Editing a minibinder against a GIY-YIG domain-containing protein

The starting design was a 93-residue minibinder modelled with its third strand paired to a strand of the target and its first helix packed alongside. The target was a GIY-YIG domain-containing protein from Bacteria candidate phyla. All structures and outcomes here came from computation, not from laboratory measurement.

Target sequence: MYYVYILFSKKDGNLYIGYTNDLKRRLREHKSGQSIATRNRLPLLLIHYESYLKWSDAKRREKFLKGGKGRAEFKIQLQDILRELGYKHL

Starting design: SNNKFEARFRIKGNRLTVTMNFSLRVTLKEADEIERVVLALSKKFGVKSATIRIYHKNVEVTFEAKSASLVPSLRKELRSSLSKTLPGFKDES

Folding the sequences together gives this model.
């Protein structure tokens, strides 16, 4: 399975969208500061993930979620947890 | 206490979609169980693709089967496996 995931940064109040073939390993890397993209944004909270049988579907989904239509979609679907966390771009 | 949920199954051609609406936030354990079921059935039926999307209290699973003729069996086994592995399943007709 291939994963697309969304992290919320408690430090900056913003999101990070990534993909991986090993979600548990990748989350440990983020949490331990081993990811250059997110080490200055700790602490991070996993708020959403998706699993795909095919890598190409996961990659396409990641690209979509990073765009305007994808952001609109997950803001609706995740509005409760985003509201709890104080995400201000709802 | 138990995280009860309803499941709605939709069939369109070779596509099977199930939407699972949980009463509480979906736990990591529940998510792992759903993934295990989906992966096992994907291998057994040789599906073209499978997707799991997990939102707070909702899970959407989509299969693209090799042919529409396999979808009734896939739906039956998915329903059975979810019932066996997730104690909160409220079976719905």
């Amino acid at each position: 399975m291939y994963y697309v995931y969304i992290l919320f940064s408690k430090k900056d109040g913003n999101l990070y969208i990534g993909y991986t073939n090993d979600l548990k390993r990748r989350l440990r890397e983020h949490k331990s500061g081993q990811s250059i993209a997110t080490r200055n944004r700790l602490p991070l909270l996993l708020i959403h993930y998706e699993s795909y049988l095919k890598w190409s579907d996961a990659k396409r989904r990641e690209k979509f979620l990073k765009g305007g239509k994808g952001r609109a979609e997950f803001k609706i679907q995740l509005q409760d947890i985003l509201r709890e966390l104080g995400y201000k771009h709802l | 206490s138990n995280n009860k949920f309803e499941a709605r199954f939709r069939i369109k051609g070779n596509r099977l979609t199930v939407t699972m609406n949980f009463s509480l936030r979906v736990t990591l354990k529940e998510a792992d169980e759903i993934e295990r079921v989906v992966l096992a059935l994907s291998k057994k039926f040789g599906v073209k693709s499978a997707t799991i999307r997990i939102y707070h209290k909702n899970v959407e699973v989509t299969f693209e089967a090799k042919s529409a003729s396999l979808v009734p069996s896939l739906r039956k086994e998915l329903r059975s496996s979810l019932s066996k592995t997730l104690p909160g399943f409220k079976d719905e007709s």

Binder Ala50, Ile52 and Ile54 made backbone hydrogen bonds with target Leu53, Ser51 and Tyr49, respectively. On the same strand, Arg53 formed a salt bridge with target Glu50, and Tyr55 lay against target His48, Gln77 and Leu78. From the binder's helix, Asp32 paired with target Lys24, while Glu35 touched target Met1 and hydrogen-bonded to Tyr3. Each trial edited the working design, meaning the best variant up to that point.

1. Changing alanine 31 to isoleucine and alanine 50 to valine yielded a binder predicted to be looser. Binder Ala31 had rested on target Tyr49, and Ala50 had paired with target Leu53. The variant could not be placed reliably, so contacts could not show which edit was responsible.

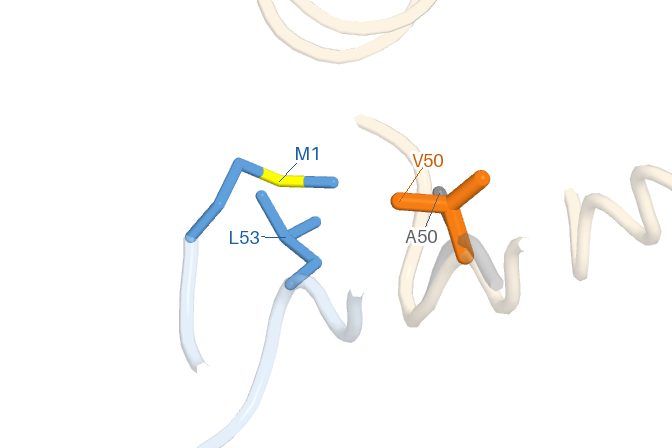
Alanine 50 to valine near target Met1 and Leu53, with the variant laid onto the earlier pose, the old side chain gray, the new one orange and target residues blue. Here and below, any dashes link polar atoms that lie close in one sampled model; the description keeps to bonds found in a majority of the models.

2. With arginine 25 changed to phenylalanine and glutamate 35 to isoleucine, predicted affinity fell sharply. Binder Arg25, in a loop, had only grazed target Leu46 and Ile81. Isoleucine could not supply Glu35's hydrogen bond to target Tyr3, a possible cause, but the pose was uncertain and the edits were not separated.

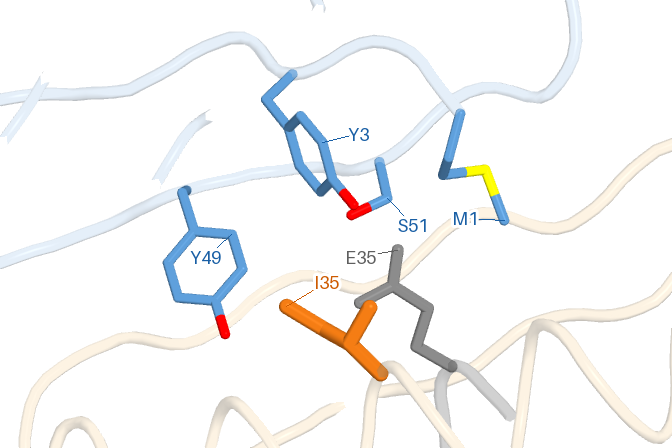
Glutamate 35 to isoleucine, with target Met1, Tyr3, Tyr49 and Ser51.

3. The binding prediction for alanine 31 to isoleucine alone was a loss. Both side chains lay against target Tyr49, and binder Glu35 even gained a hydrogen bond to that tyrosine. A bulky, branched residue may have fitted poorly where the helix passed the ring.

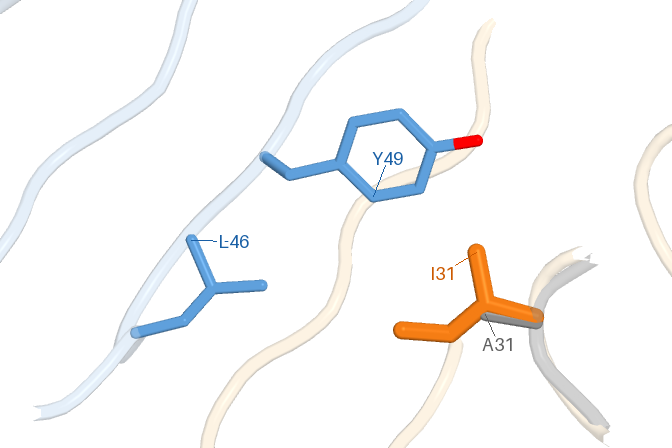
Alanine 31 to isoleucine near target Leu46 and Tyr49, with the old binder laid onto the new pose.

4. Changing isoleucine 54 to valine and asparagine 58 to lysine yielded a binder predicted to be far tighter. Val54 kept the backbone bonds to target His48 and Tyr49 and the packing against Tyr49. On the binder's fourth strand, Asn58 had made no lasting contact, whereas the longer lysine hydrogen-bonded to target Gln77. This trial could not divide the credit, and both edits entered the working design.

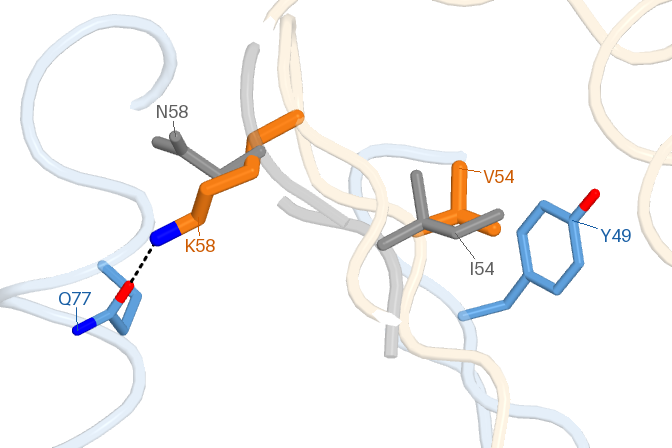
Isoleucine 54 to valine and asparagine 58 to lysine, with target Tyr49 and Gln77.

5. When valine 47 was changed to isoleucine, predicted affinity held steady. Either loop residue only brushed target Leu53, so the extra carbon apparently had little to pack against. Binder Lys48 lost its backbone hydrogen bond to target Lys54 without evident cost. The edit was not kept.

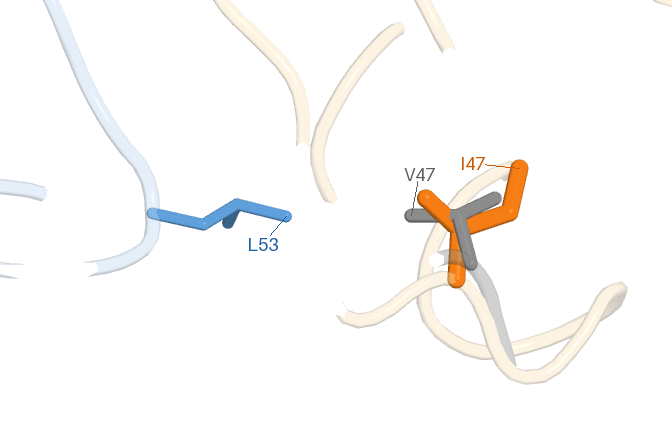
Valine 47 to isoleucine beside target Leu53.

6. For arginine 53 to histidine, the computed result was a loss of binding. Histidine still touched target Glu50 but gave up the salt bridge to it and a hydrogen bond to target Tyr52. Target Gln77 also switched its hydrogen bond from binder Lys58 to Tyr55. Arginine's reach and charge seemed to outweigh any repulsion from nearby target Arg61.

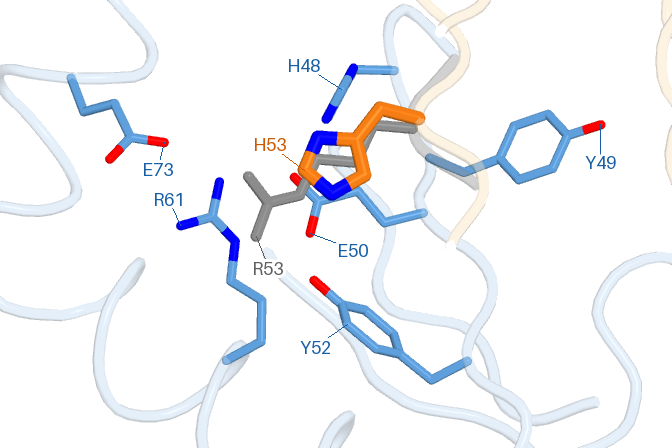
Arginine 53 to histidine, with target residues including Glu50, Tyr52 and Arg61.

7. Changing isoleucine 52 to valine yielded a binder predicted to match the working design. The shorter side chain no longer packed against target Met1 and Ser51, but the backbone pairing survived, and binder Ser42 came against target Leu53. The backbone may have mattered more here than the side chain. Isoleucine stayed.

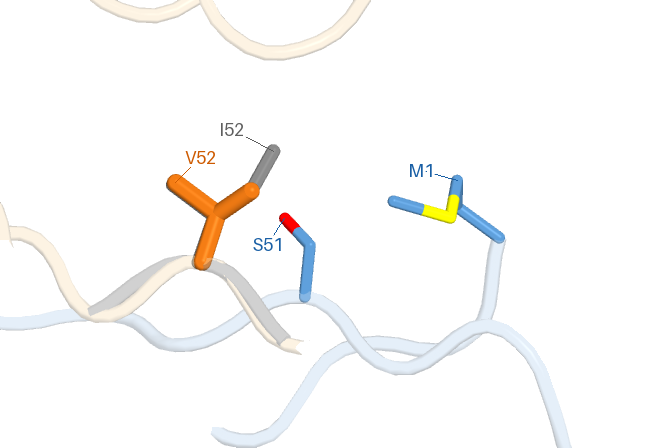
Isoleucine 52 to valine, with target Met1 and Ser51.

8. With alanine 50 changed to valine alone, modelled affinity stayed about level. Both residues paired with the backbone of target Leu53 and packed against it, and alanine was retained. Together with trial 3, this pointed to binder Ile31 as the likelier cause of the loss in trial 1.

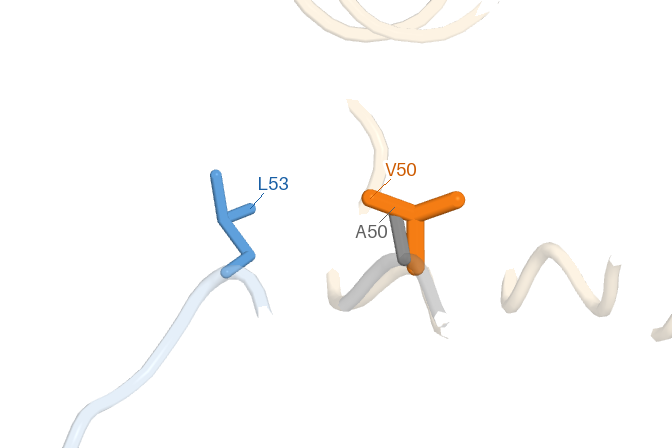
Alanine 50 to valine beside target Leu53.

9. The binding prediction for histidine 56 to lysine was essentially no change. This loop residue stayed against target Ile81 and added a salt bridge to target Glu84, while binder Ser42 met target Leu53. However, binder Arg53 and Lys58 lost their hydrogen bonds to target Tyr52 and Gln77, perhaps cancelling the benefit. The edit was set aside.

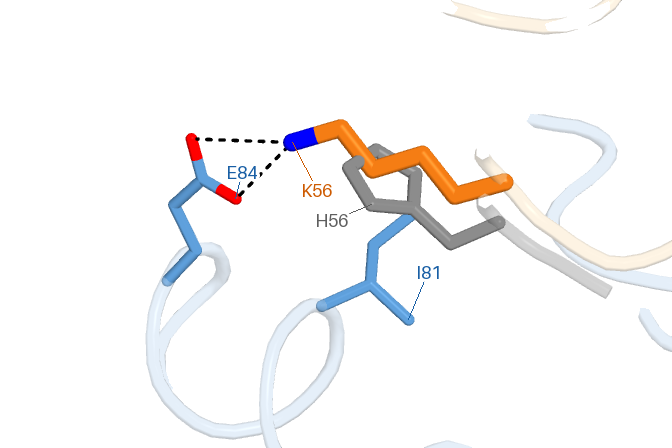
Histidine 56 to lysine, with target Ile81 and Glu84.

10. When aspartate 32 was changed to glutamate and tyrosine 55 to glutamate, predicted affinity dropped steeply. Glu32 preserved the salt bridge to target Lys24 and also packed against it. Glu55 kept contact with target Leu78 but lost His48 and Gln77, and the hydrogen bonds from binder Arg53 to target Tyr52 and from Lys58 to target Gln77 disappeared. Removing the aromatic ring was the likelier cause, though it was not isolated.

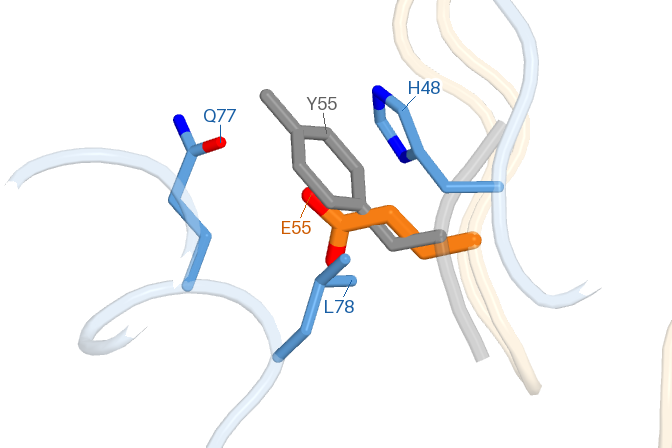
Tyrosine 55 to glutamate, with target His48, Gln77 and Leu78.

11. For threonine 51 to serine, the computed result was a gain in binding. Both strand residues lay against target Tyr52, so the contacts did not explain why shedding a methyl group helped. Serine joined the working design.

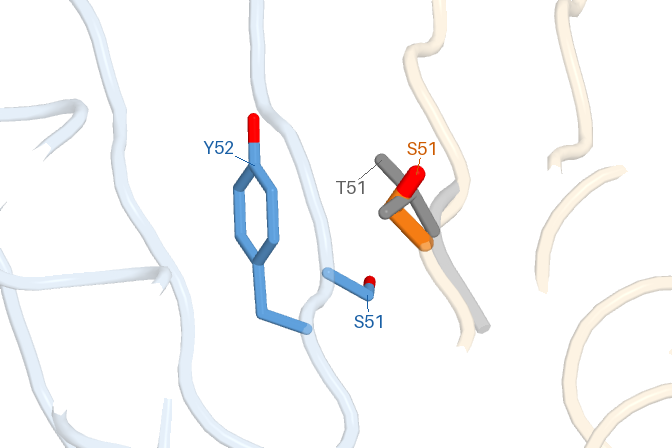
Binder threonine 51 to serine, with target Ser51 and Tyr52.

12. Changing valine 54 back to isoleucine yielded a binder predicted to be looser. The backbone bonds and the packing against target Tyr49 were unchanged. This reversal suggested that valine had contributed to the gain in trial 4, while leaving the share of binder Lys58 unknown.

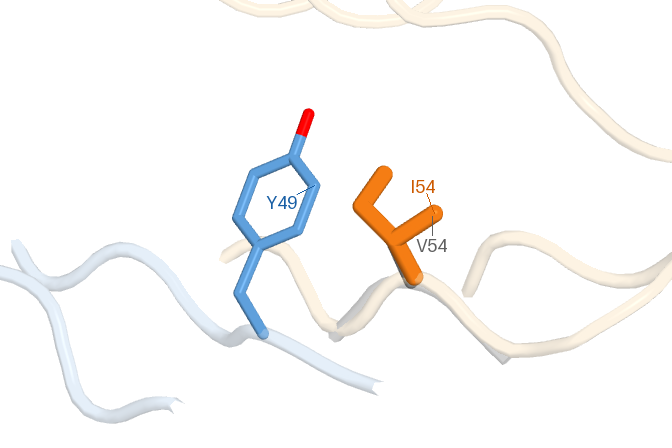
Valine 54 to isoleucine beside target Tyr49.

13. With leucine 28 changed to valine and glutamate 35 to tryptophan, modelled affinity fell greatly. Val28 lost leucine's contact with target Tyr49. Trp35 lay against target Met1, Ser51 and Leu53 but made no hydrogen bond to Tyr3. Binder Asp32 also lost its salt bridge to target Lys24, and Ile52 its contact with target Met1. Either helix edit could have done the damage.

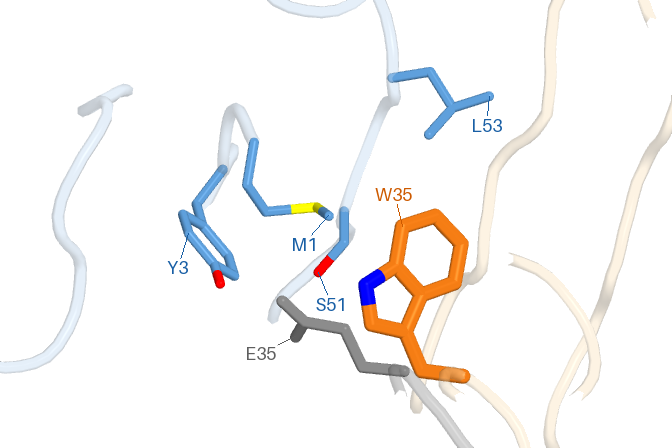
Glutamate 35 to tryptophan, with target Met1, Tyr3, Ser51 and Leu53.

14. The binding prediction for tyrosine 55 to histidine was a large loss. The smaller ring still touched target His48 and Leu78 but not Gln77, which also lost its hydrogen bond from binder Lys58. As in trial 10, the full tyrosine side chain seemed necessary to span this patch between the target's strand and helix.

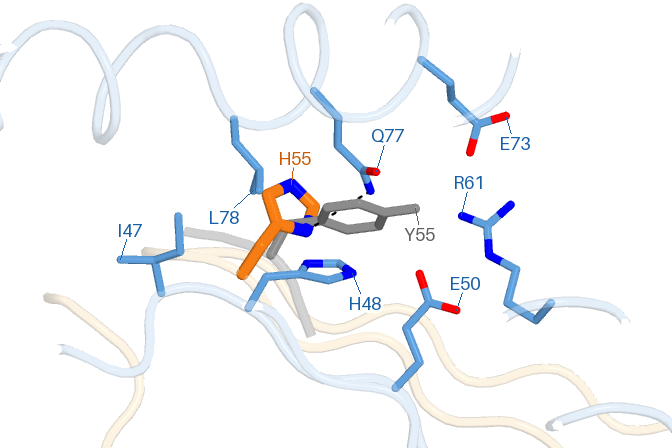
Tyrosine 55 to histidine, with target residues including His48, Gln77 and Leu78.

15. Changing glutamate 35 to tyrosine yielded a binder predicted to be much looser. The ring packed against target Tyr3, Tyr49 and Ser51, but the hydrogen bond to Tyr3 and the contact with Met1 were gone, as was binder Ala50's packing against target Leu53. This single edit, consistent with trials 2 and 13, suggested that hydrophobic bulk could not replace the carboxylate.

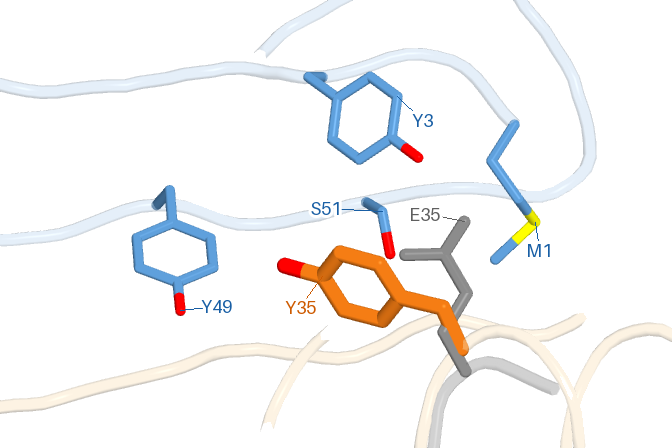
Glutamate 35 to tyrosine, with target Met1, Tyr3, Tyr49 and Ser51.

16. When valine 54 was changed to leucine, predicted affinity fell sharply. The same contacts with target His48 and Tyr49 remained and offered no explanation. Side-chain shape might account for it: valine and isoleucine both branch near the backbone, which suits a strand, whereas leucine has isoleucine's extra bulk without that branching.

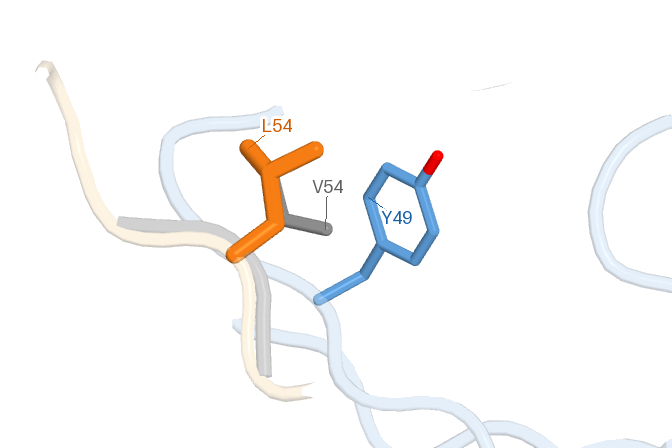
Valine 54 to leucine beside target Tyr49.

17. For histidine 56 to proline, the computed result was a gain in binding. In the working design, histidine only skimmed target Leu78 and Ile81, whereas proline settled against both. Its nonpolar ring plausibly suited these hydrophobic helix residues and may have stiffened the binder's loop. Proline was carried forward.

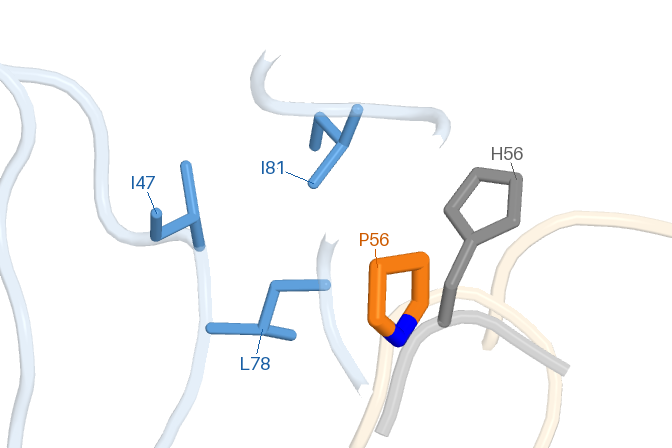
Histidine 56 to proline, with target Ile47, Leu78 and Ile81.

18. Changing alanine 31 to glycine yielded a binder predicted to be tighter, and the edit was kept. Both residues made only glancing contact with target Tyr49, so no new interaction explained the gain. Given the loss with isoleucine, less bulk may have let the helix sit more comfortably.

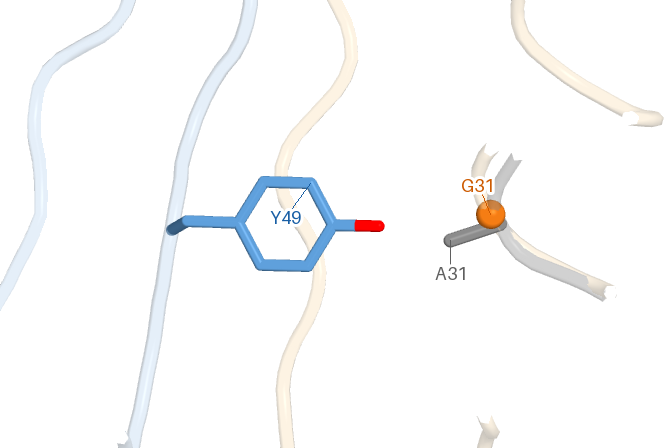
Alanine 31 to glycine beside target Tyr49.

The best design overall carried alanine 31 to glycine, threonine 51 to serine, isoleucine 54 to valine, histidine 56 to proline and asparagine 58 to lysine. It was predicted to bind far better than the start, and its interface was modelled with confidence.

Final design: SNNKFEARFRIKGNRLTVTMNFSLRVTLKEGDEIERVVLALSKKFGVKSASIRVYPKKVEVTFEAKSASLVPSLRKELRSSLSKTLPGFKDES

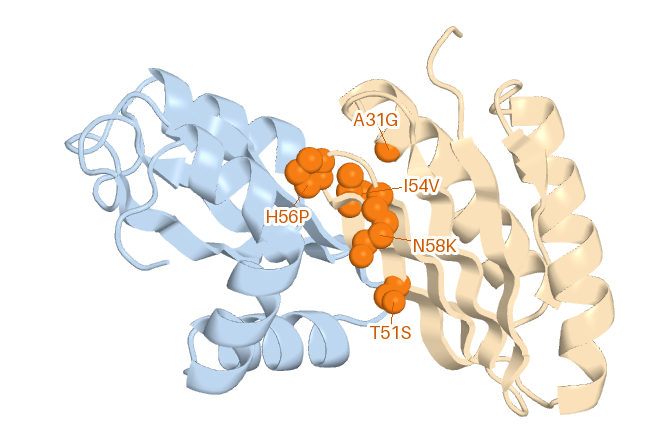
The whole final complex, with the target pale blue, the binder pale orange and side chains that differ from the start as orange spheres.

The predictions favored a binder whose positions 50, 52 and 54 paired by their backbones with the target from Tyr49 to Leu53. Along that binder strand they preferred serine at 51, a long, positive arginine at 53 for target Glu50, compact valine at 54, and tyrosine at 55 for target His48 and Gln77. Beyond it, proline at 56 suited target Leu78 and Ile81, and lysine at 58 reached target Gln77, though it was never tested alone. On the binder's helix they favored glycine at 31 and glutamate at 35 for target Tyr3, with Leu28 resting on target Tyr49 and Asp32 paired with target Lys24. Conservative edits at binder positions 47, 50 and 52 made little difference. The changes to avoid, by these predictions, were added bulk at 31 or 54, hydrophobic or aromatic replacements at 35, and shorter side chains at 53 or 55.